Interviewer: The target is protein E6 of human papillomavirus type 49: MARPVKVCELAHHLNIPIWEVLLPCNFCTGFLTYQELLEFDYKDFNLLWKDGFVFGCCAACAYRSAYHEFTNYHQEIVVGIEIEGRAAANIAEIVVRCLICLKRLDLLEKLDICAQHREFHRVRNRWKGVCRHCRVIE

The starting nanobody, numbered sequentially along the chain, is: DVQLVESGGGLVQAGGSLRLSCAASGFTFSDFNMYWGRQAPGKGREWVSGIYWINGNTYYASSVKGRFTISRDNAKNTLYLQMNNLKPEDTALYYCATTLYFDSDSGSAIEYWGQGTQVTVSS

A model of the two together, with the target as the first chain:
């Protein structure tokens, strides 16, 4: 039986509504709040399965992980559409995650970075940029 | 800095016992899952055992179940592996590990591993 990788799939598999899902964070002692459960799938995160136990990542630990990854594994900066040459792929096909909150950027976010001549970063052999939500916070 | 330092390995005859220790620092030990892994010569790494922060639940690979016991002492920031009835196939470099940071792309975690302690089981 395939194990769920999204919170909505887990809720369906358990035959309960999302607000009844009790999902511990793998990285601290907390459980995900209802808002964090909804954001998990929106950010396109995957559940972590270990020996029959399932875990997620709470918002605070996702921010901490993004910061750790960026500060310890940063490799290069690429401006706008130049990412296509560096990644040898079309912008629509390049997976980019937010360097602040880890949300997977949609196509419009990636195109906006290109159009505004903003930066993509290569971090731990993965591409990062700032998502629309984290750009506004600044 | 995260540091994991293993000790307690050595040479032992088949049927014997060893107790491995792992001293951990650089993180709040009690809040994270801890694991033992091993690597035999010419083979890839495999997971041996784990202990979860939730309720102290434990995991064992089928090859060691009933013979090995994982435990932790949160006051001493130390992870243990009691290995009984050792067999020559248990010969390996044994590593302590933990997962502190989320890897959003793979649905896994960024792993930290110690340098390992050698266990050699003679027939």

Every structure and outcome here is a prediction, and none comes from measurement.

What happens with binder Phe102 to Tyr, in CDR3?

Designer: The prediction is no better. The starting nanobody cannot be placed on E6 with confidence, and adding a hydroxyl to this ring leaves it just as unsettled. The start remains the parent sequence, the best design so far and the basis for each new variant.

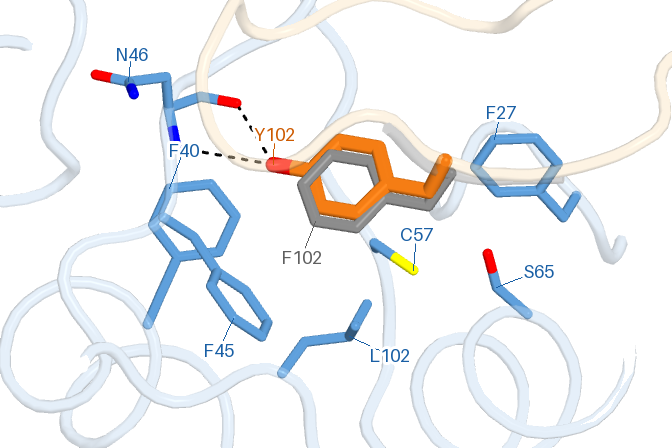
Binder Phe102 to Tyr, with the old side chain gray, the new one orange, and target residues including Phe27, Phe45 and Asn46 blue. Only one of the repeated predictions is pictured each time, with dashes for its possible hydrogen bonds; the text follows the consensus of the predictions, so the two can differ.

Interviewer: What about Ser108 to Ile, also in the binder's CDR3?

Designer: It fares as poorly as the parent sequence. Isoleucine offers more hydrophobic surface than serine, but no reliable binding arrangement emerges, so serine stays.

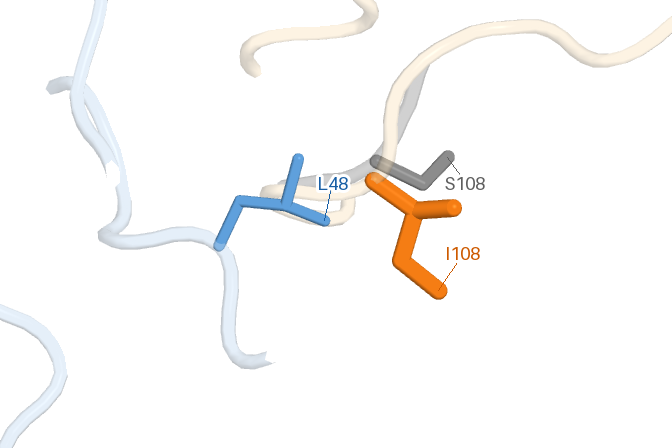
Binder Ser108 to Ile, shown with target Leu48.

Interviewer: And Tyr52 to Arg, in the binder's CDR2?

Designer: Again there is no predicted gain. Trading an aromatic ring for a long, positively charged side chain leaves the complex uncertain, and the edit is dropped.

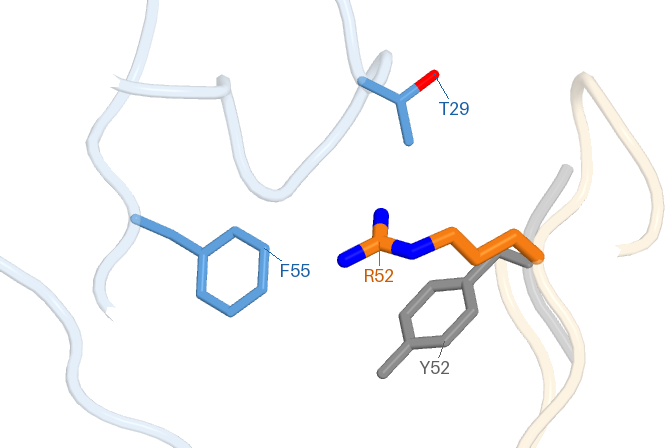
Binder Tyr52 to Arg with target Thr29 and Phe55, the old binder overlaid on the new pose.

Interviewer: The next variant combines binder Phe29 to Leu and Phe32 to Tyr in CDR1 with Ile110 to Thr in CDR3. How does it do?

Designer: It comes out level with the parent sequence, and none of its edits is kept. With no trustworthy placement before or after, there are no contacts to interpret.

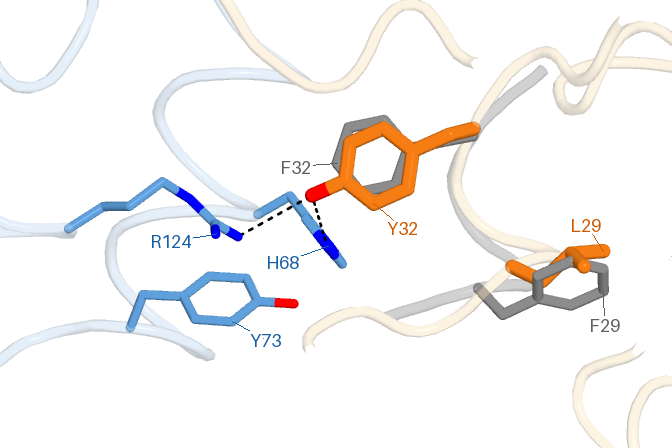
Binder Phe29 to Leu and Phe32 to Tyr with target His68, Tyr73 and Arg124, the old binder overlaid on the new pose.

Interviewer: What of binder Asn33 to Ser in CDR1, with Gly107 to Leu and Ile110 to Leu in CDR3?

Designer: The prediction stays equally poor. The nanobody still has no dependable position on the target, so the parent sequence is unchanged.

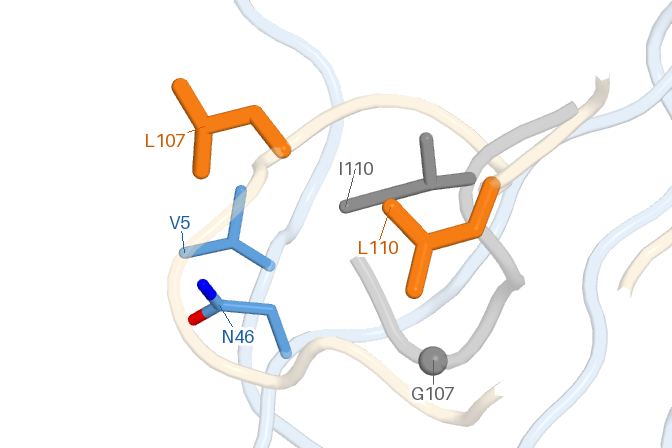
Binder Gly107 to Leu and Ile110 to Leu with target Val5 and Asn46, the old binder overlaid on the new pose.

Interviewer: What does Ser104 to Pro do in the binder's CDR3?

Designer: It is predicted to boost binding, and it enters the parent sequence. A defined complex now appears. The proline ring rests against target Phe45, Arg97 and Leu102, while its backbone hydrogen-bonds with target Asn46, including a link from main chain to main chain. Proline restricts backbone rotation and presents a small nonpolar surface, so it probably both shapes the loop and fills this largely hydrophobic patch better than serine can.

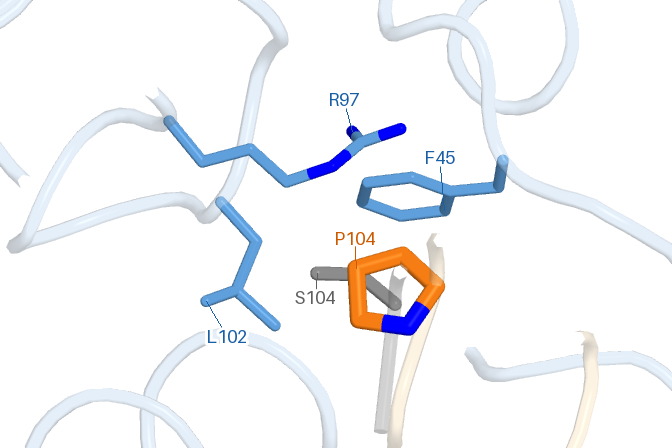
Binder Ser104 to Pro, shown with target Phe45, Arg97 and Leu102.

Interviewer: How about binder Leu100 to Phe, in the same loop?

Designer: Predicted binding is about the same, so leucine stays. It only grazes target Ser65, His68 and Tyr73, and phenylalanine merely brushes Ser65. Elsewhere, binder Asn33 gains a hydrogen bond, while binder Phe32 and Asp105 lose some packing. The larger ring seems to find no pocket to fill.

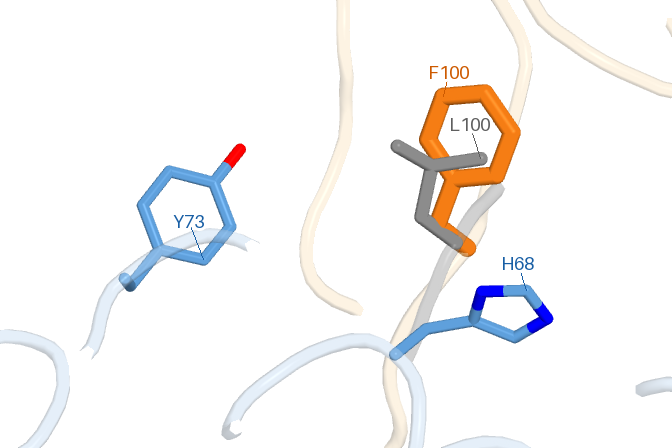
Binder Leu100 to Phe, shown with target His68 and Tyr73.

Interviewer: And Asn55 to Leu, in the binder's CDR2?

Designer: The prediction hardly moves, and the edit is set aside. Asparagine has a glancing contact with target Thr29, and leucine has no consistent partner. This position appears to lie at the rim of the interface, where extra hydrophobicity earns little.

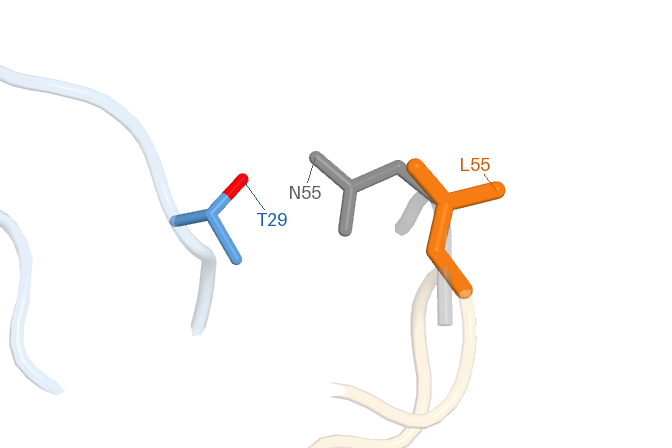
Binder Asn55 to Leu, shown with target Thr29.

Interviewer: What follows from Phe32 to Gln, in the binder's CDR1?

Designer: Predicted affinity falls. Phenylalanine lies against target Arg64 and His68, whose flat side-chain groups make good partners for an aromatic ring. With flexible, polar glutamine, the whole complex becomes uncertain again. That suggests the ring helps hold the nanobody in position, and Phe32 is retained.

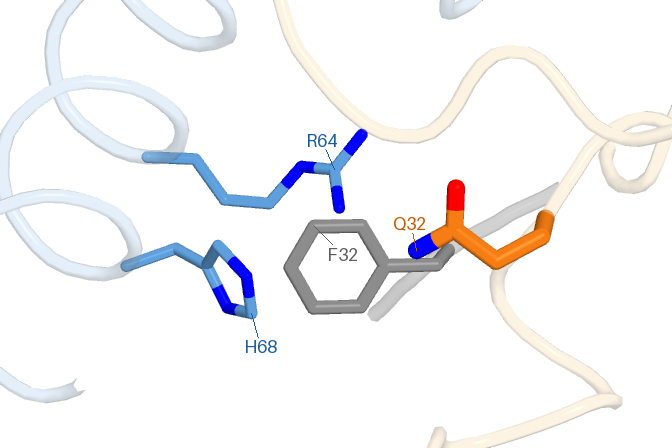
Binder Phe32 to Gln, shown with target Arg64 and His68.

Interviewer: What about the binder's Phe27 to Tyr, also in CDR1?

Designer: It is neutral in the prediction and is not carried forward. Neither ring makes lasting contact with E6, so the added hydroxyl presumably has nothing on the target to engage.

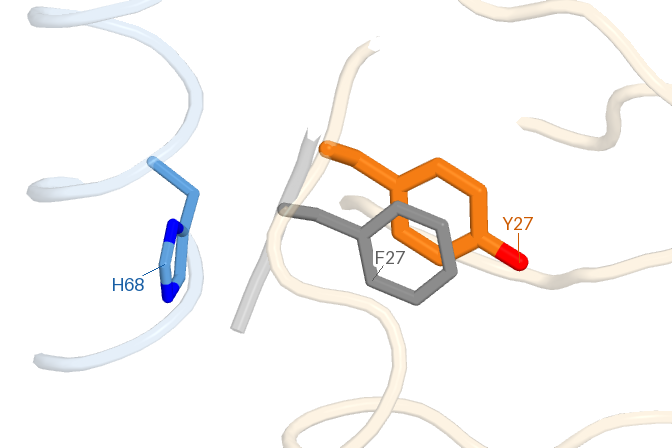
Binder Phe27 to Tyr, shown with target His68.

Interviewer: How does binder Pro104 to Thr fare, in CDR3?

Designer: It comes out behind in the prediction, so proline stays. Where proline sits against target Phe45, Arg97 and Leu102 and bonds with Asn46, threonine gives no reliable complex. Serine and threonine both have a backbone carbonyl that could accept hydrogen bonds, so the difference likely lies in proline's ring and the loop shape it imposes.

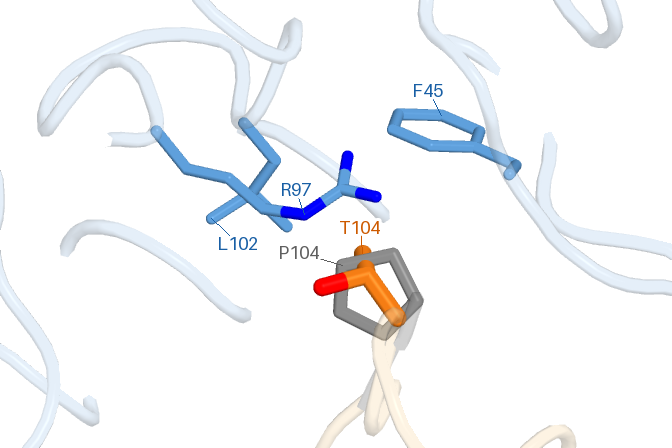
Binder Pro104 to Thr, shown with target Phe45, Arg97 and Leu102.

Interviewer: Next come binder Trp53 to Tyr and Ile54 to Ser in CDR2, together with Phe102 to Tyr in CDR3. What is the result?

Designer: A predicted gain, and all three join the parent sequence. Tyr53 keeps tryptophan's packing with target Cys28 and Arg64 but loses its hydrogen bond to the backbone of target Phe27. Ser54 only skims target Cys28 and Thr29, where isoleucine makes fuller contact. Tyr102 occupies the same hydrophobic pocket as phenylalanine, lined by target Phe27, Phe45, Leu48 and Cys57. It keeps a backbone hydrogen bond to target Ser65 and adds a bond to the backbone of target Asn46.

That new bond may help, but the credit cannot be divided among the edits. Phe102 to Tyr alone makes no difference in the starting nanobody, which lacks Pro104.

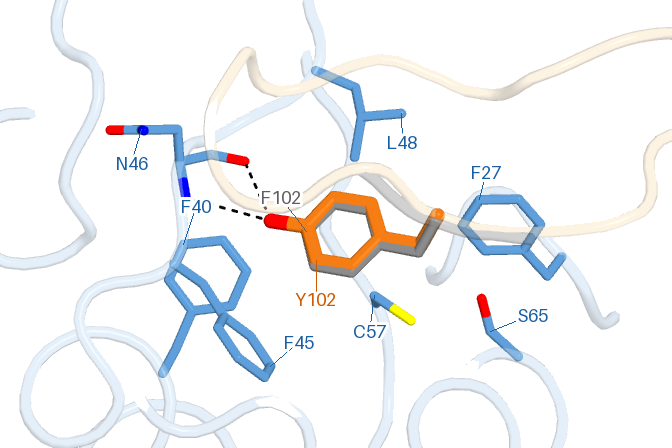
Binder Phe102 to Tyr, shown with target residues including Phe27, Phe45, Asn46, Leu48 and Cys57.

Interviewer: What does Thr99 to Glu do in the binder's CDR3?

Designer: Predicted affinity rises, and Glu99 is carried forward. Threonine just brushes target Phe27, whereas glutamate hydrogen-bonds to target Asn26 and forms a salt bridge with target Lys50. Its greater length and negative charge probably let it use polar partners that threonine cannot reach.

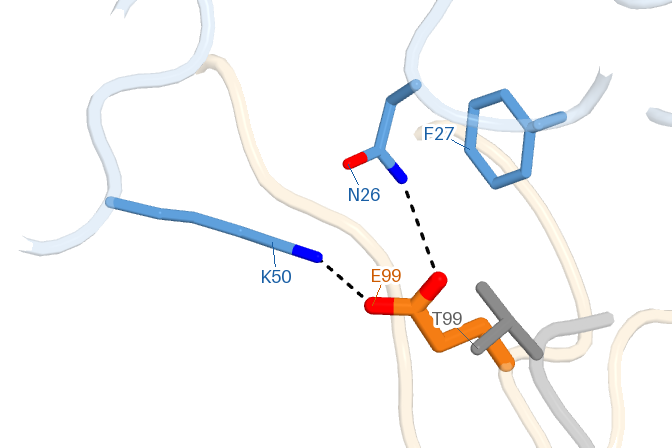
Binder Thr99 to Glu, shown with target Asn26, Phe27 and Lys50.

Interviewer: And binder Tyr53 to Trp, restoring the original CDR2 residue?

Designer: The two come out about even, so tyrosine remains. Both rings lie against target Cys28 and Arg64. In the current parent sequence, tyrosine also hydrogen-bonds to Arg64, while tryptophan bonds to the backbone of target Phe27 instead. Either aromatic seems to serve, which hints that Trp53 to Tyr is not the main source of the earlier combined gain.

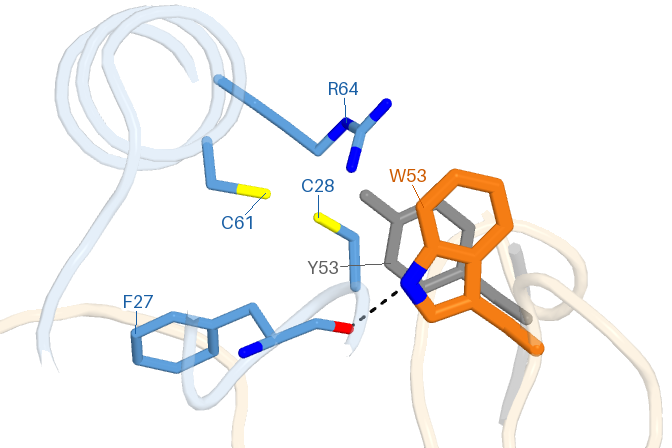
Binder Tyr53 to Trp, shown with target Phe27, Cys28, Cys61 and Arg64.

Interviewer: What happens with Tyr102 to Leu, in the binder's CDR3?

Designer: Predicted binding holds steady, and Tyr102 is kept. Leucine fills the same pocket, also touches the target's own Leu102, and preserves the backbone bond to target Ser65. Tyrosine's bond to target Asn46 disappears, while other contacts shift, with binder Tyr35 now bonding to target Lys50. The pocket apparently accepts hydrophobic bulk without requiring a ring or a hydroxyl.

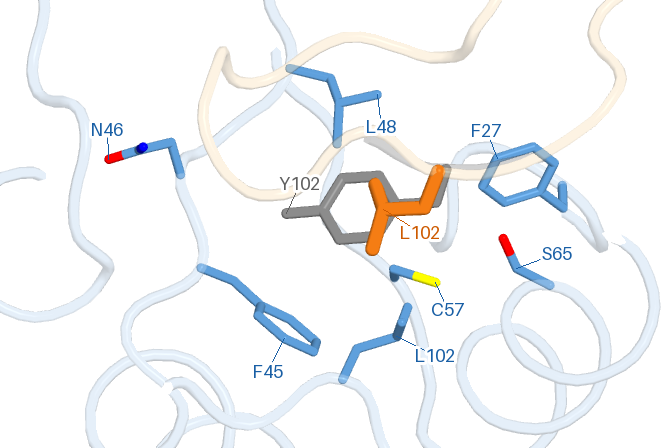
Binder Tyr102 to Leu, shown with target residues including Phe27, Phe45, Leu48, Cys57 and Leu102.

Interviewer: How about its neighbor in the binder, Asp103 to Leu?

Designer: There is little predicted change, and aspartate stays. Its salt bridge with target Arg126 gives way to a faint contact between leucine and target Arg124. The bridge may be worth little overall, since charged groups give up water to pair, or new hydrogen bonds from binder Asn33 and Ser54 may compensate.

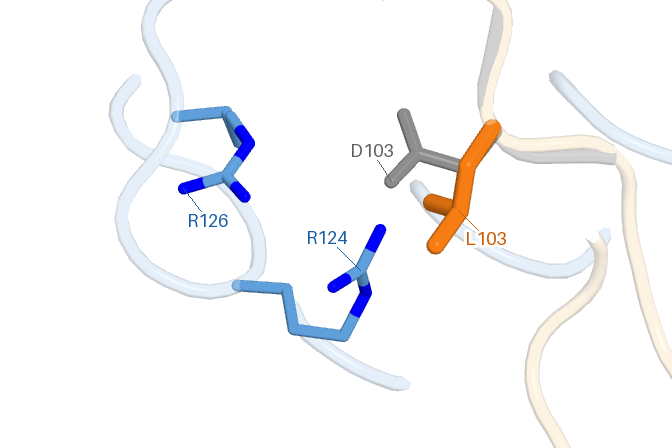
Binder Asp103 to Leu, shown with target Arg124 and Arg126.

Interviewer: And binder Asp105 to Tyr, further along CDR3?

Designer: It roughly ties with the parent sequence and is not adopted. Aspartate forms salt bridges with target Arg97 and Arg126. Tyrosine instead leans against those arginines and target Val95, and the backbone bond to target Asn46 survives. Arginine can partner either a carboxylate or an aromatic face, so one interaction plausibly replaces the other.

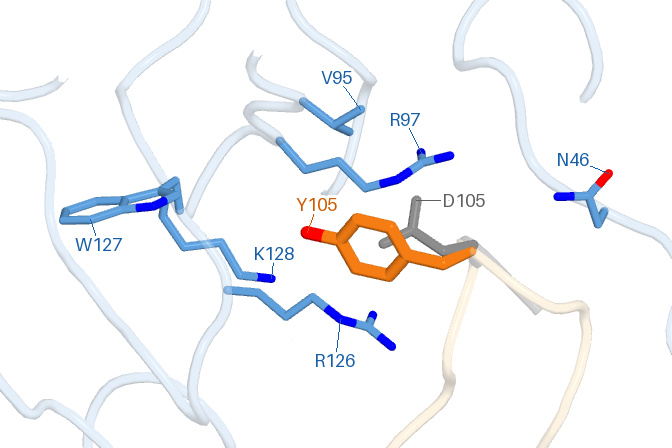
Binder Asp105 to Tyr, shown with target residues including Asn46, Val95, Arg97 and Arg126.

Interviewer: What does Gly107 to His do in that binder loop?

Designer: It is predicted to diminish binding, so glycine stays. Glycine lightly touches target Asn46, Leu47 and Leu48, and histidine adds only a passing contact with target Val5. Although some contacts form elsewhere, binder Pro104 loses its bond to the main chain of target Asn46, and binder Tyr101 loses its packing with target Glu69. A bulky residue here may disturb a loop conformation that glycine permits.

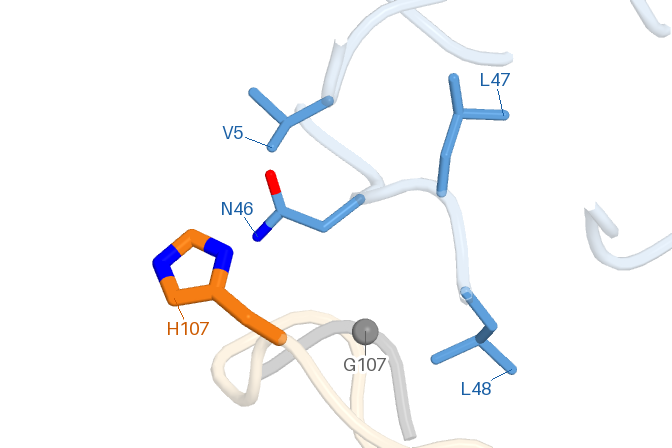
Binder Gly107 to His, shown with target Val5, Asn46, Leu47 and Leu48.

Interviewer: What about Tyr101 to Phe, also in the binder's CDR3?

Designer: This variant comes out ahead in the prediction and becomes the parent sequence. Tyrosine lies against Ser65, His68, Glu69 and Tyr73 on a helical part of the target, and both touches and hydrogen-bonds to target Arg124. Phenylalanine keeps that packing except with His68, and gives up the hydrogen bond. Binder Asp31 also loses its packing with target Arg64. These contacts do not explain the gain, though a partly buried hydroxyl might cost more than its bond returns.

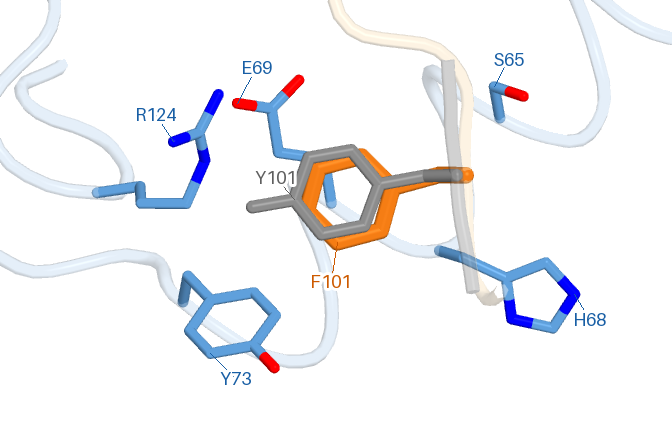
Binder Tyr101 to Phe, shown with target Ser65, His68, Glu69, Tyr73 and Arg124.

Interviewer: Which design is best overall?

Designer: The one carrying Trp53 to Tyr, Ile54 to Ser, Thr99 to Glu, Tyr101 to Phe, Phe102 to Tyr and Ser104 to Pro. It comes out far ahead of the start in the prediction, with moderate confidence in its modelled interface.

Its sequence is: DVQLVESGGGLVQAGGSLRLSCAASGFTFSDFNMYWGRQAPGKGREWVSGIYYSNGNTYYASSVKGRFTISRDNAKNTLYLQMNNLKPEDTALYYCATELFYDPDSGSAIEYWGQGTQVTVSS

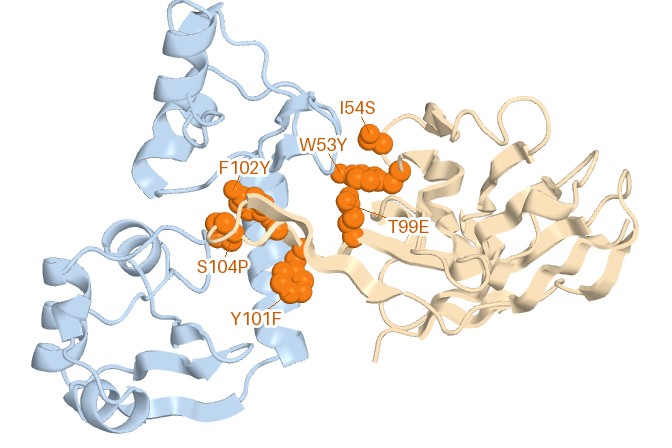
The whole final complex, with the target pale blue, the binder pale orange, and side chains that differ from the start as orange spheres.

Interviewer: What does this target want from a binder?

Designer: The predictions favor an interface led by CDR3. Proline at binder position 104 meets target Phe45, Arg97 and Leu102, with the loop's backbone bonded to target Asn46. Position 102 suits a sizable hydrophobic side chain, such as tyrosine or leucine, in the pocket of target Phe27, Phe45, Leu48 and Cys57. Phenylalanine is preferred over tyrosine at 101, against the helical surface, and glutamate at 99 reaches target Asn26 and Lys50.

The binder's aspartates at 103 and 105 pair with the target's arginines, although either can be replaced singly, by leucine and tyrosine respectively, with little predicted effect. Support comes from binder Phe32 against target His68, and from tyrosine or tryptophan at binder position 53 beside target Cys28 and Arg64.

Adding hydrophobic surface at binder positions 55 and 100 brings no predicted gain. The substitutions to avoid, by these predictions, are serine or threonine at 104, glutamine in place of the ring at 32, and histidine in place of the glycine at 107.